User: The target is ribosome maturation factor RimM from Pyramidobacter.

Target sequence: MPGTVRVVIGQVQGTHGLRGELKIRPLTDFPERFFDMESLSFYRDGKCAGSYRVEGMRDALTRGYFLAALEGVDTIERAELLRGCSVEIASDERMPLAPGEFWISDLIGLDACDDQGRKLGVVKDIVDSGASQLVVVRDPDGKDHLIPAAPEFLRDADLKARRVTLRLIEGLWEL

Starting minibinder: QRKFFNNKRLREWDDESKKEAIKDFLEYLIEKLKDKLKNISPKDKKALLEDFEKRLDKFEEESGGFDKKFKKKIKEEIRKQ

A model of the two together, with the target as the first chain:
Amino acid sequence: MPGTVRVVIGQVQGTHGLRGELKIRPLTDFPERFFDMESLSFYRDGKCAGSYRVEGMRDALTRGYFLAALEGVDTIERAELLRGCSVEIASDERMPLAPGEFWISDLIGLDACDDQGRKLGVVKDIVDSGASQLVVVRDPDGKDHLIPAAPEFLRDADLKARRVTLRLIEGLWEL
Amino acid sequence: QRKFFNNKRLREWDDESKKEAIKDFLEYLIEKLKDKLKNISPKDKKALLEDFEKRLDKFEEESGGFDKKFKKKIKEEIRKQ
Repeated sequence: MPGTVRVVIGQVQGTHGLRGELKIRPLTDFPERFFDMESLSFYRDGKCAGSYRVEGMRDALTRGYFLAALEGVDTIERAELLRGCSVEIASDERMPLAPGEFWISDLIGLDACDDQGRKLGVVKDIVDSGASQLVVVRDPDGKDHLIPAAPEFLRDADLKARRVTLRLIEGLWEL
Repeated sequence: QRKFFNNKRLREWDDESKKEAIKDFLEYLIEKLKDKLKNISPKDKKALLEDFEKRLDKFEEESGGFDKKFKKKIKEEIRKQ
């Protein structure tokens, strides 16, 4: 188990009702996971603020959140103590991926190579722009290059070989 | 928790998806260019912008062209610098 990395999957936006349900905004590509969670762990400023068993989970995603009822958090006063906390899991609790899918964290640090196998640099980051993703590749001189994450430019990712393969049409790398 | 898709294996790209990806790429690139220009002399800024515009034209040619309105917007953004 990679023993040091936590992943944020939600944030407490507030409370609901006299019994102290929590409004939790999902911050994951897989918000439906909340229905299967047996407990939630809450963090503030890098410290655990508590872990509680889930007694109920209601879908209010049309309003941007889930409503969670937690064992031992059954008053407005107790629930308000968790306002603003992040909901976090250990990295090994991530959802399974379909074939051909990758977690961004698994791609960072891989070698970035061209079609001929020549090393161009190392994947530094994956960033969003609008509806698209861009791969940031740092070359040996420390310069960052942006590659659109589209099939024409990103040909393959291989975690076993620890490599991504880029197709560089003329002009792309130099921009 | 953020995933990354290898589109080669998941779906076939159409022309609109390709155009959108290029648009998103260039918008990000222009913002990075603006940041780079903040602490550069006017002489060096002019040279960098001319070089960037030349490289952008080459990329446009090799990628199959940009939308005309978007191209005009990008050129205007470059010339504002």

Expert: All structures and outcomes here are computed predictions, and none comes from a laboratory measurement.

User: What does the replacement K3H do?

Expert: It is predicted to be harmless, ranking about level with the start. In the binder's first strand, K3 forms a salt bridge with target E101 and lies against F30, L97 and W103. Histidine gives up that bridge but adds a hydrogen bond to target D29, while binder R9 pairs with E101. These exchanges may offset one another. The starting sequence remains the working design.

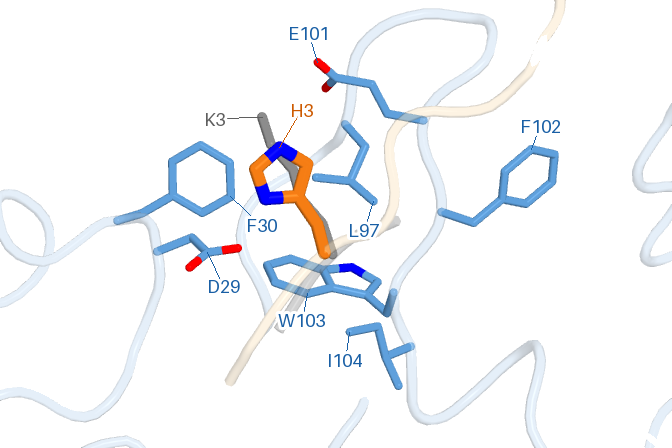
K3H near target D29, E101 and W103, with the old side chain gray, the new one orange and target residues blue. Only one of the repeated predictions is pictured each time, with dashes for its possible hydrogen bonds; the text counts only contacts that most of the models share.

User: What about Y28Q+L29K?

Expert: The modelled interaction gets weaker, so the pair is dropped. In the binder's first helix, Y28 covers target V127, S129, L134 and L146, whereas glutamine reaches only the leucines. Lysine at 29 keeps the old contacts with target L146 and L175 and hydrogen-bonds to the L175 backbone. Polar side chains probably suit this greasy surface less well, though neither replacement is tested alone.

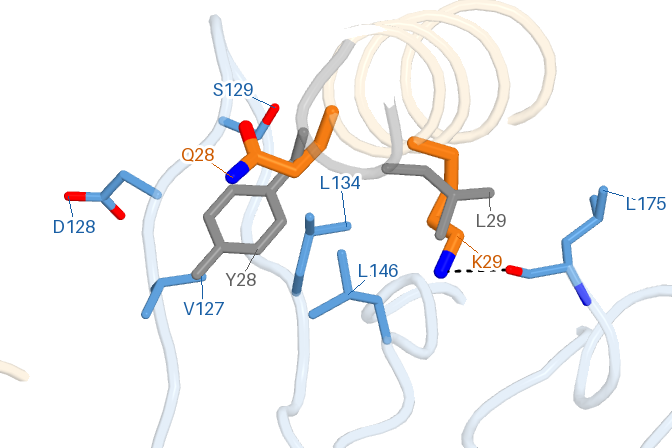
Y28Q+L29K beside target V127, L134, L146 and L175.

User: How does K18F+E62Q fare?

Expert: This step is predicted to be helpful and becomes the working design. In the first helix, binder K18 touches only target E152, while phenylalanine also meets A150 and F153. In the second helix, binder E62 sits near the like charge of target E170. Glutamine removes that charge and adds contact with I169. Binder W13 also gains a hydrogen bond to target E152. Better nonpolar packing and less repulsion are both plausible causes, and the credit cannot be divided.

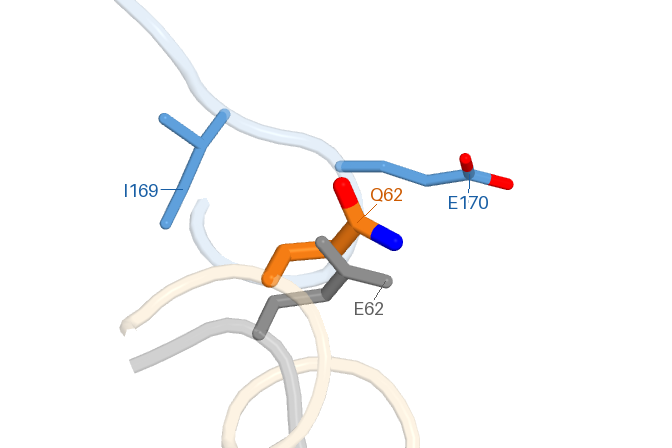
E62Q beside target I169 and E170.

User: And F4D?

Expert: The modelled interaction gets much weaker, and F4 stays. This first-strand residue nestles among target F102, L107, I126, V135, A149 and L154, and its backbone pairs with F102. With aspartate, the binder shifts, leaving the new negative charge near target D29. Binder R2 also loses its backbone pairing with target I104 and its salt bridge to D128. The ring appears to anchor the strand in a hydrophobic pocket that a small, charged group cannot fill.

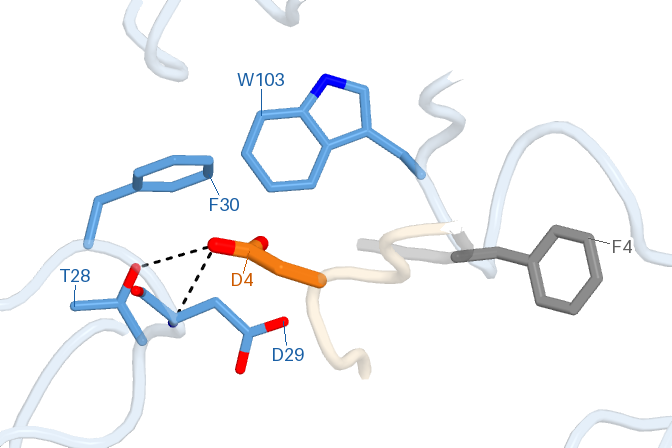
F4D near target D29 and W103, with the old binder overlaid on the new pose.

User: What happens with K43A?

Expert: The prediction is essentially unchanged. Position 43, in the binder's second helix, has no lasting contact with the target as either lysine or alanine, which probably explains the indifference. The replacement is not carried forward.

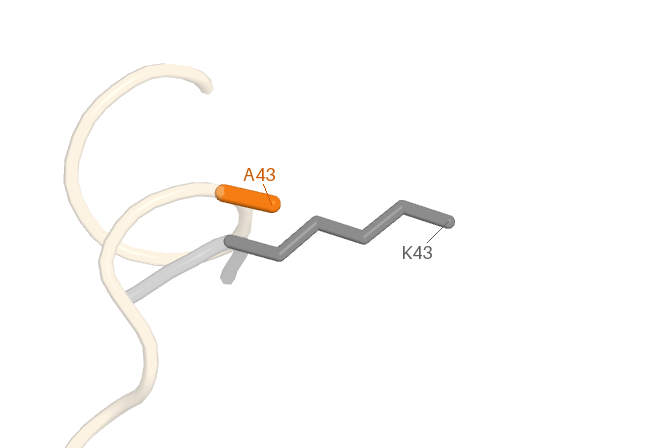
K43A, with no target residue near enough to draw.

User: What does R55N do?

Expert: It makes the modelled interaction stronger and joins the working design. In the second helix, binder R55 hydrogen-bonds to the backbone of target E174, but also lies near the positive K143. The shorter, neutral asparagine rests against target E174 and L175. Binder F52 now reaches L175, and binder F59 gains a backbone hydrogen bond with target E170, although binder K58 loses its salt bridge to that residue. Removing repulsion and bulk may let the helix settle more snugly.

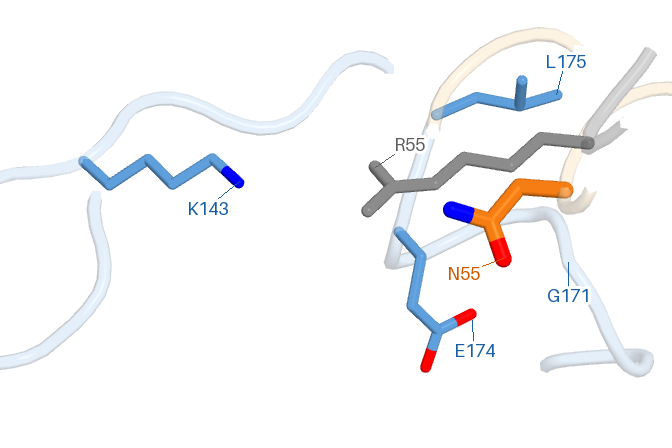
R55N among target K143, E174 and L175.

User: How about K3H+F5L?

Expert: Together they are predicted to be harmless, with no real gain, so neither is kept. Histidine again trades the salt bridge with target E101 for a hydrogen bond to D29. Further along the strand, binder L5 touches target A149 and preserves the backbone hydrogen bond that F5 makes to target Q133. That bond needs no aromatic ring, which may be why leucine fits.

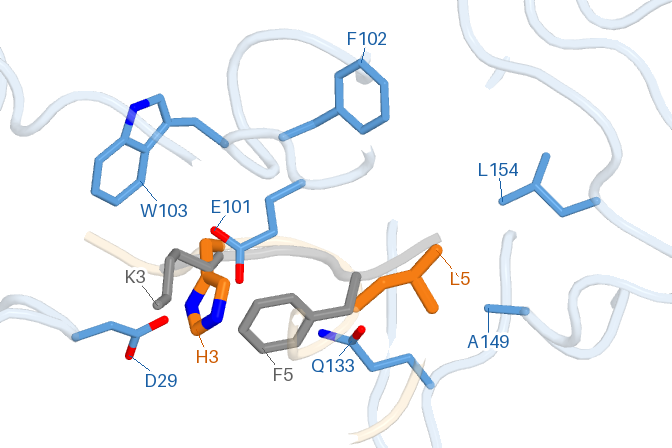
K3H+F5L near target D29, W103, Q133 and A149.

User: And K3H alone, on the current working design?

Expert: The modelled interaction holds about steady, and K3 is retained. Histidine keeps the backbone bonds to target D29 and Q133 and the packing against F30 and W103. Its extra bond to D29, plus one from binder N7 to the backbone of target P99, may compensate for the lost salt bridge.

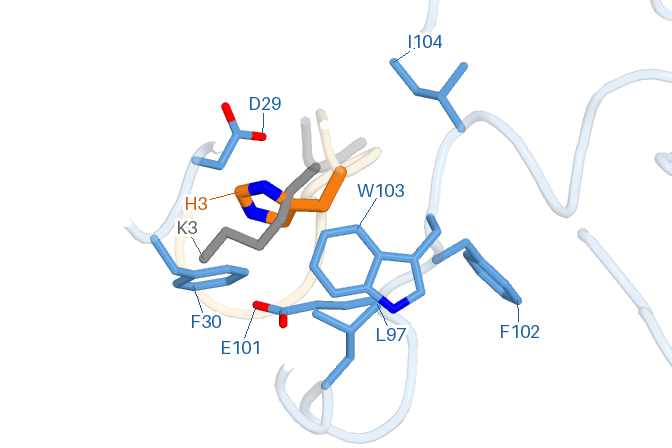
K3H beside target D29, F30, E101 and W103.

User: What comes of Q1S+F4D?

Expert: The pair is predicted to be very harmful and is discarded. Binder Q1 normally lies against target V7, R94 and W103, with backbone bonds to L27 and D29, while F4 fills its pocket. The variant adopts another pose, in which neither new residue keeps a steady hold on the target. F4D is very damaging alone, so it could account for this result.

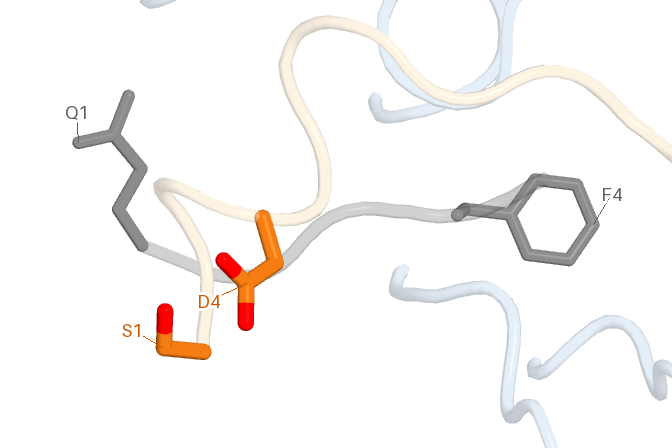
Q1S+F4D, with the old binder overlaid on the new pose and no target residue near enough to draw.

User: What about K3H+L56R?

Expert: Here the modelled interaction gets weaker, and the working design stands. Binder H3 bonds to target D29 but loses lysine's links to F30, E101 and Q133. Position 56, in the second helix, only grazes target L175 as either leucine or arginine. Since K3H alone is tolerated, suspicion falls on L56R, though its contacts do not explain the loss. Arginine might disturb the binder's own packing.

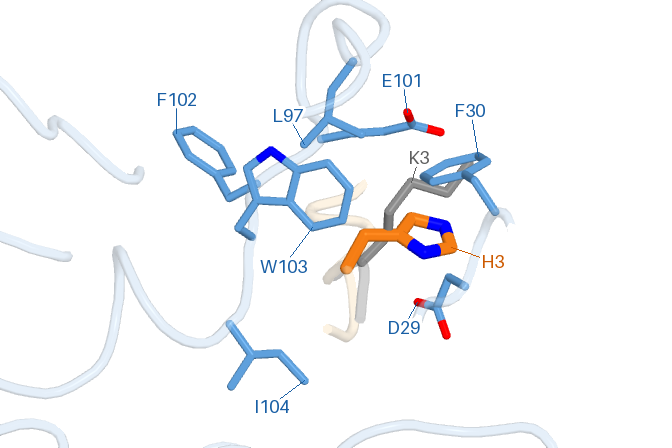
K3H, from K3H+L56R, near target D29, F30 and W103.

User: How does K3D+F5L turn out?

Expert: A much weaker modelled interaction results, so it is set aside. The pose changes: binder D3 meets target V8 instead of lysine's usual partners, and binder L5 loses the Q133 bond and merely brushes target I104, S105 and I108. F5L is tolerated alongside K3H, which makes K3D the likelier cause. In the original pose, its negative charge would probably be unwelcome near target D29 and E101.

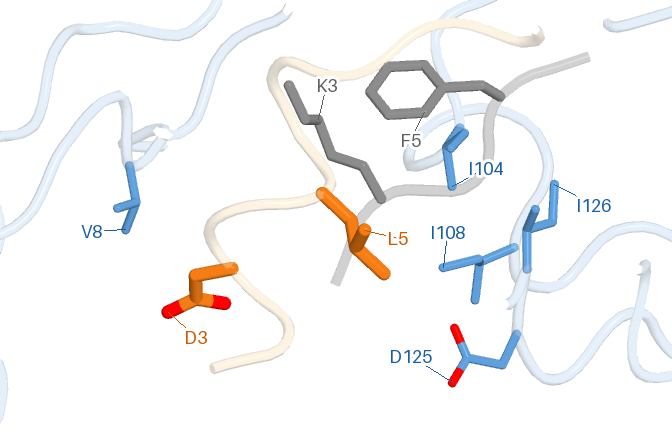
K3D+F5L near target V8, I104 and I108, with the old binder overlaid on the new pose.

User: And K3Y+A21N?

Expert: This step is predicted to be severely harmful and is not adopted. In an altered pose, binder Y3 leaves lysine's site to touch target V5 and hydrogen-bond to the R6 backbone. In the first helix, binder A21 just skims target S132, while asparagine rests against it. Either larger side chain could crowd the original arrangement, but their effects are not separated.

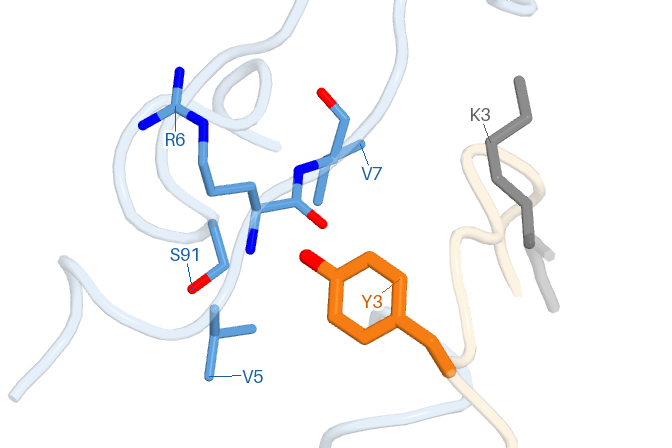
K3Y, from K3Y+A21N, near target V5 and R6, with the old binder overlaid on the new pose.

User: What does F18Y do?

Expert: The modelled interaction gets far weaker, so F18 stays. Tyrosine still touches target E152 and F153 and adds A150, yet the binder takes a different pose. Those contacts do not explain so large a loss. The added hydroxyl may be hard to accommodate in the original fit.

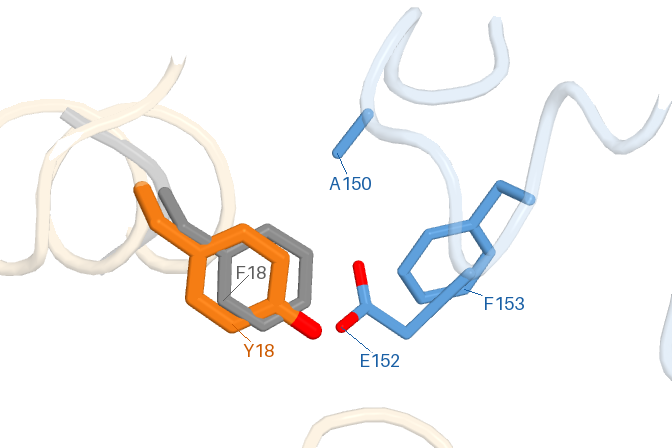
F18Y beside target A150, E152 and F153, with the old binder overlaid on the new pose.

User: What about R2I+K58D?

Expert: The pair is predicted to be very harmful and is left out. No reliable pose emerges, so the new contacts are unknown. In the working design, first-strand R2 pairs with the backbone of target I104 and forms a salt bridge with D128, while second-helix K58 touches target E170. Isoleucine cannot make that bridge, and aspartate could repel E170. Either or both might be responsible.

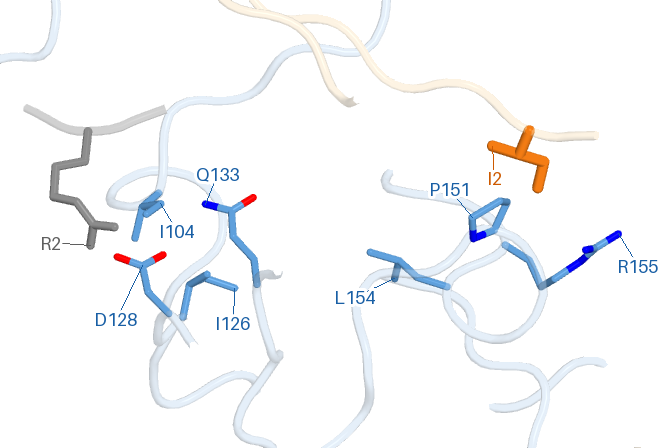
R2I, from R2I+K58D, near target I104 and D128, with the variant overlaid on the earlier design's pose.

User: And Q1S+K3P?

Expert: It is predicted to be harmless, ranking about the same, and is not carried forward. Binder S1 only brushes target V8 and L27, and binder P3 lightly touches target D29, W103 and I104. The hydrogen bonds at both positions and the E101 salt bridge disappear. The contacts do not explain why this costs so little, but it suggests that Q1 and K3 are dispensable.

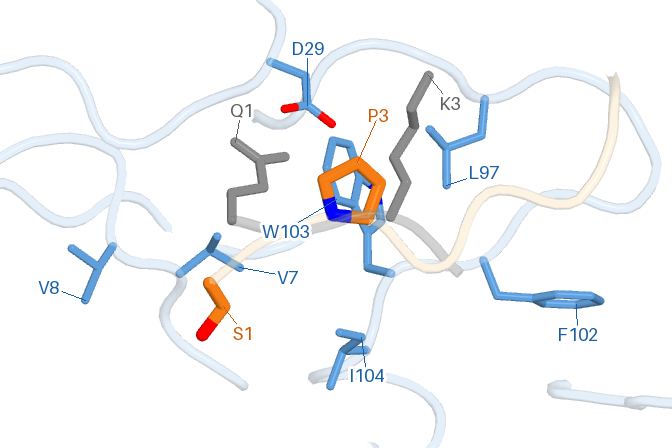
Q1S+K3P near target V8, D29, W103 and I104.

User: Which design is best overall, and what does this target want?

Expert: The best carries K18F+R55N+E62Q. Its predicted binding is far stronger than the start's, and its interface is modelled with confidence.

Final sequence: QRKFFNNKRLREWDDESFKEAIKDFLEYLIEKLKDKLKNISPKDKKALLEDFEKNLDKFEEQSGGFDKKFKKKIKEEIRKQ

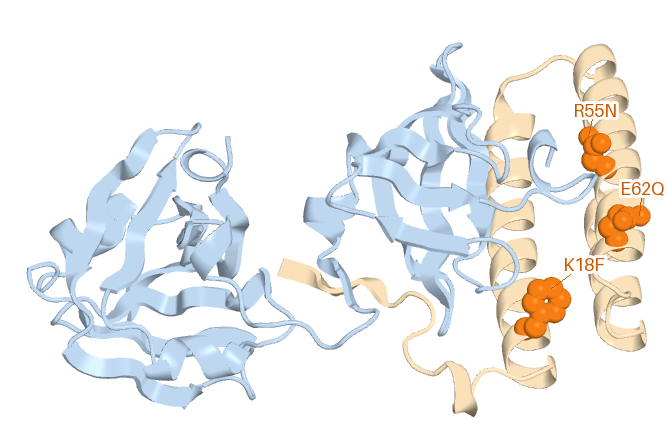
The final complex, with the target pale blue, the binder pale orange and side chains that differ from the start as orange spheres.

The predictions favor a binder strand that pairs with target F102 and I104, with F4 filling the hydrophobic pocket and, less certainly, R2 facing target D128. On the helices, they favor phenylalanine at 18 against target F153, and Y28 and L29 over the nonpolar patch around target L134, L146 and L175. Binder F25 and F59 also cover hydrophobic surface, and binder D24 hydrogen-bonds around target S132, though none of these is varied. Neutral amides suit binder positions 55 and 62, where the original side chains lie near like charges on target K143 and E170.

Binder positions 1, 5 and 43 tolerate the replacements tried, and position 3 accepts histidine or proline. The predictions most clearly disfavor aspartate at 4 and tyrosine at 18. Paired replacements also argue against aspartate at 3, arginine at 56, polar residues at 28 and 29 together, K3Y+A21N and R2I+K58D.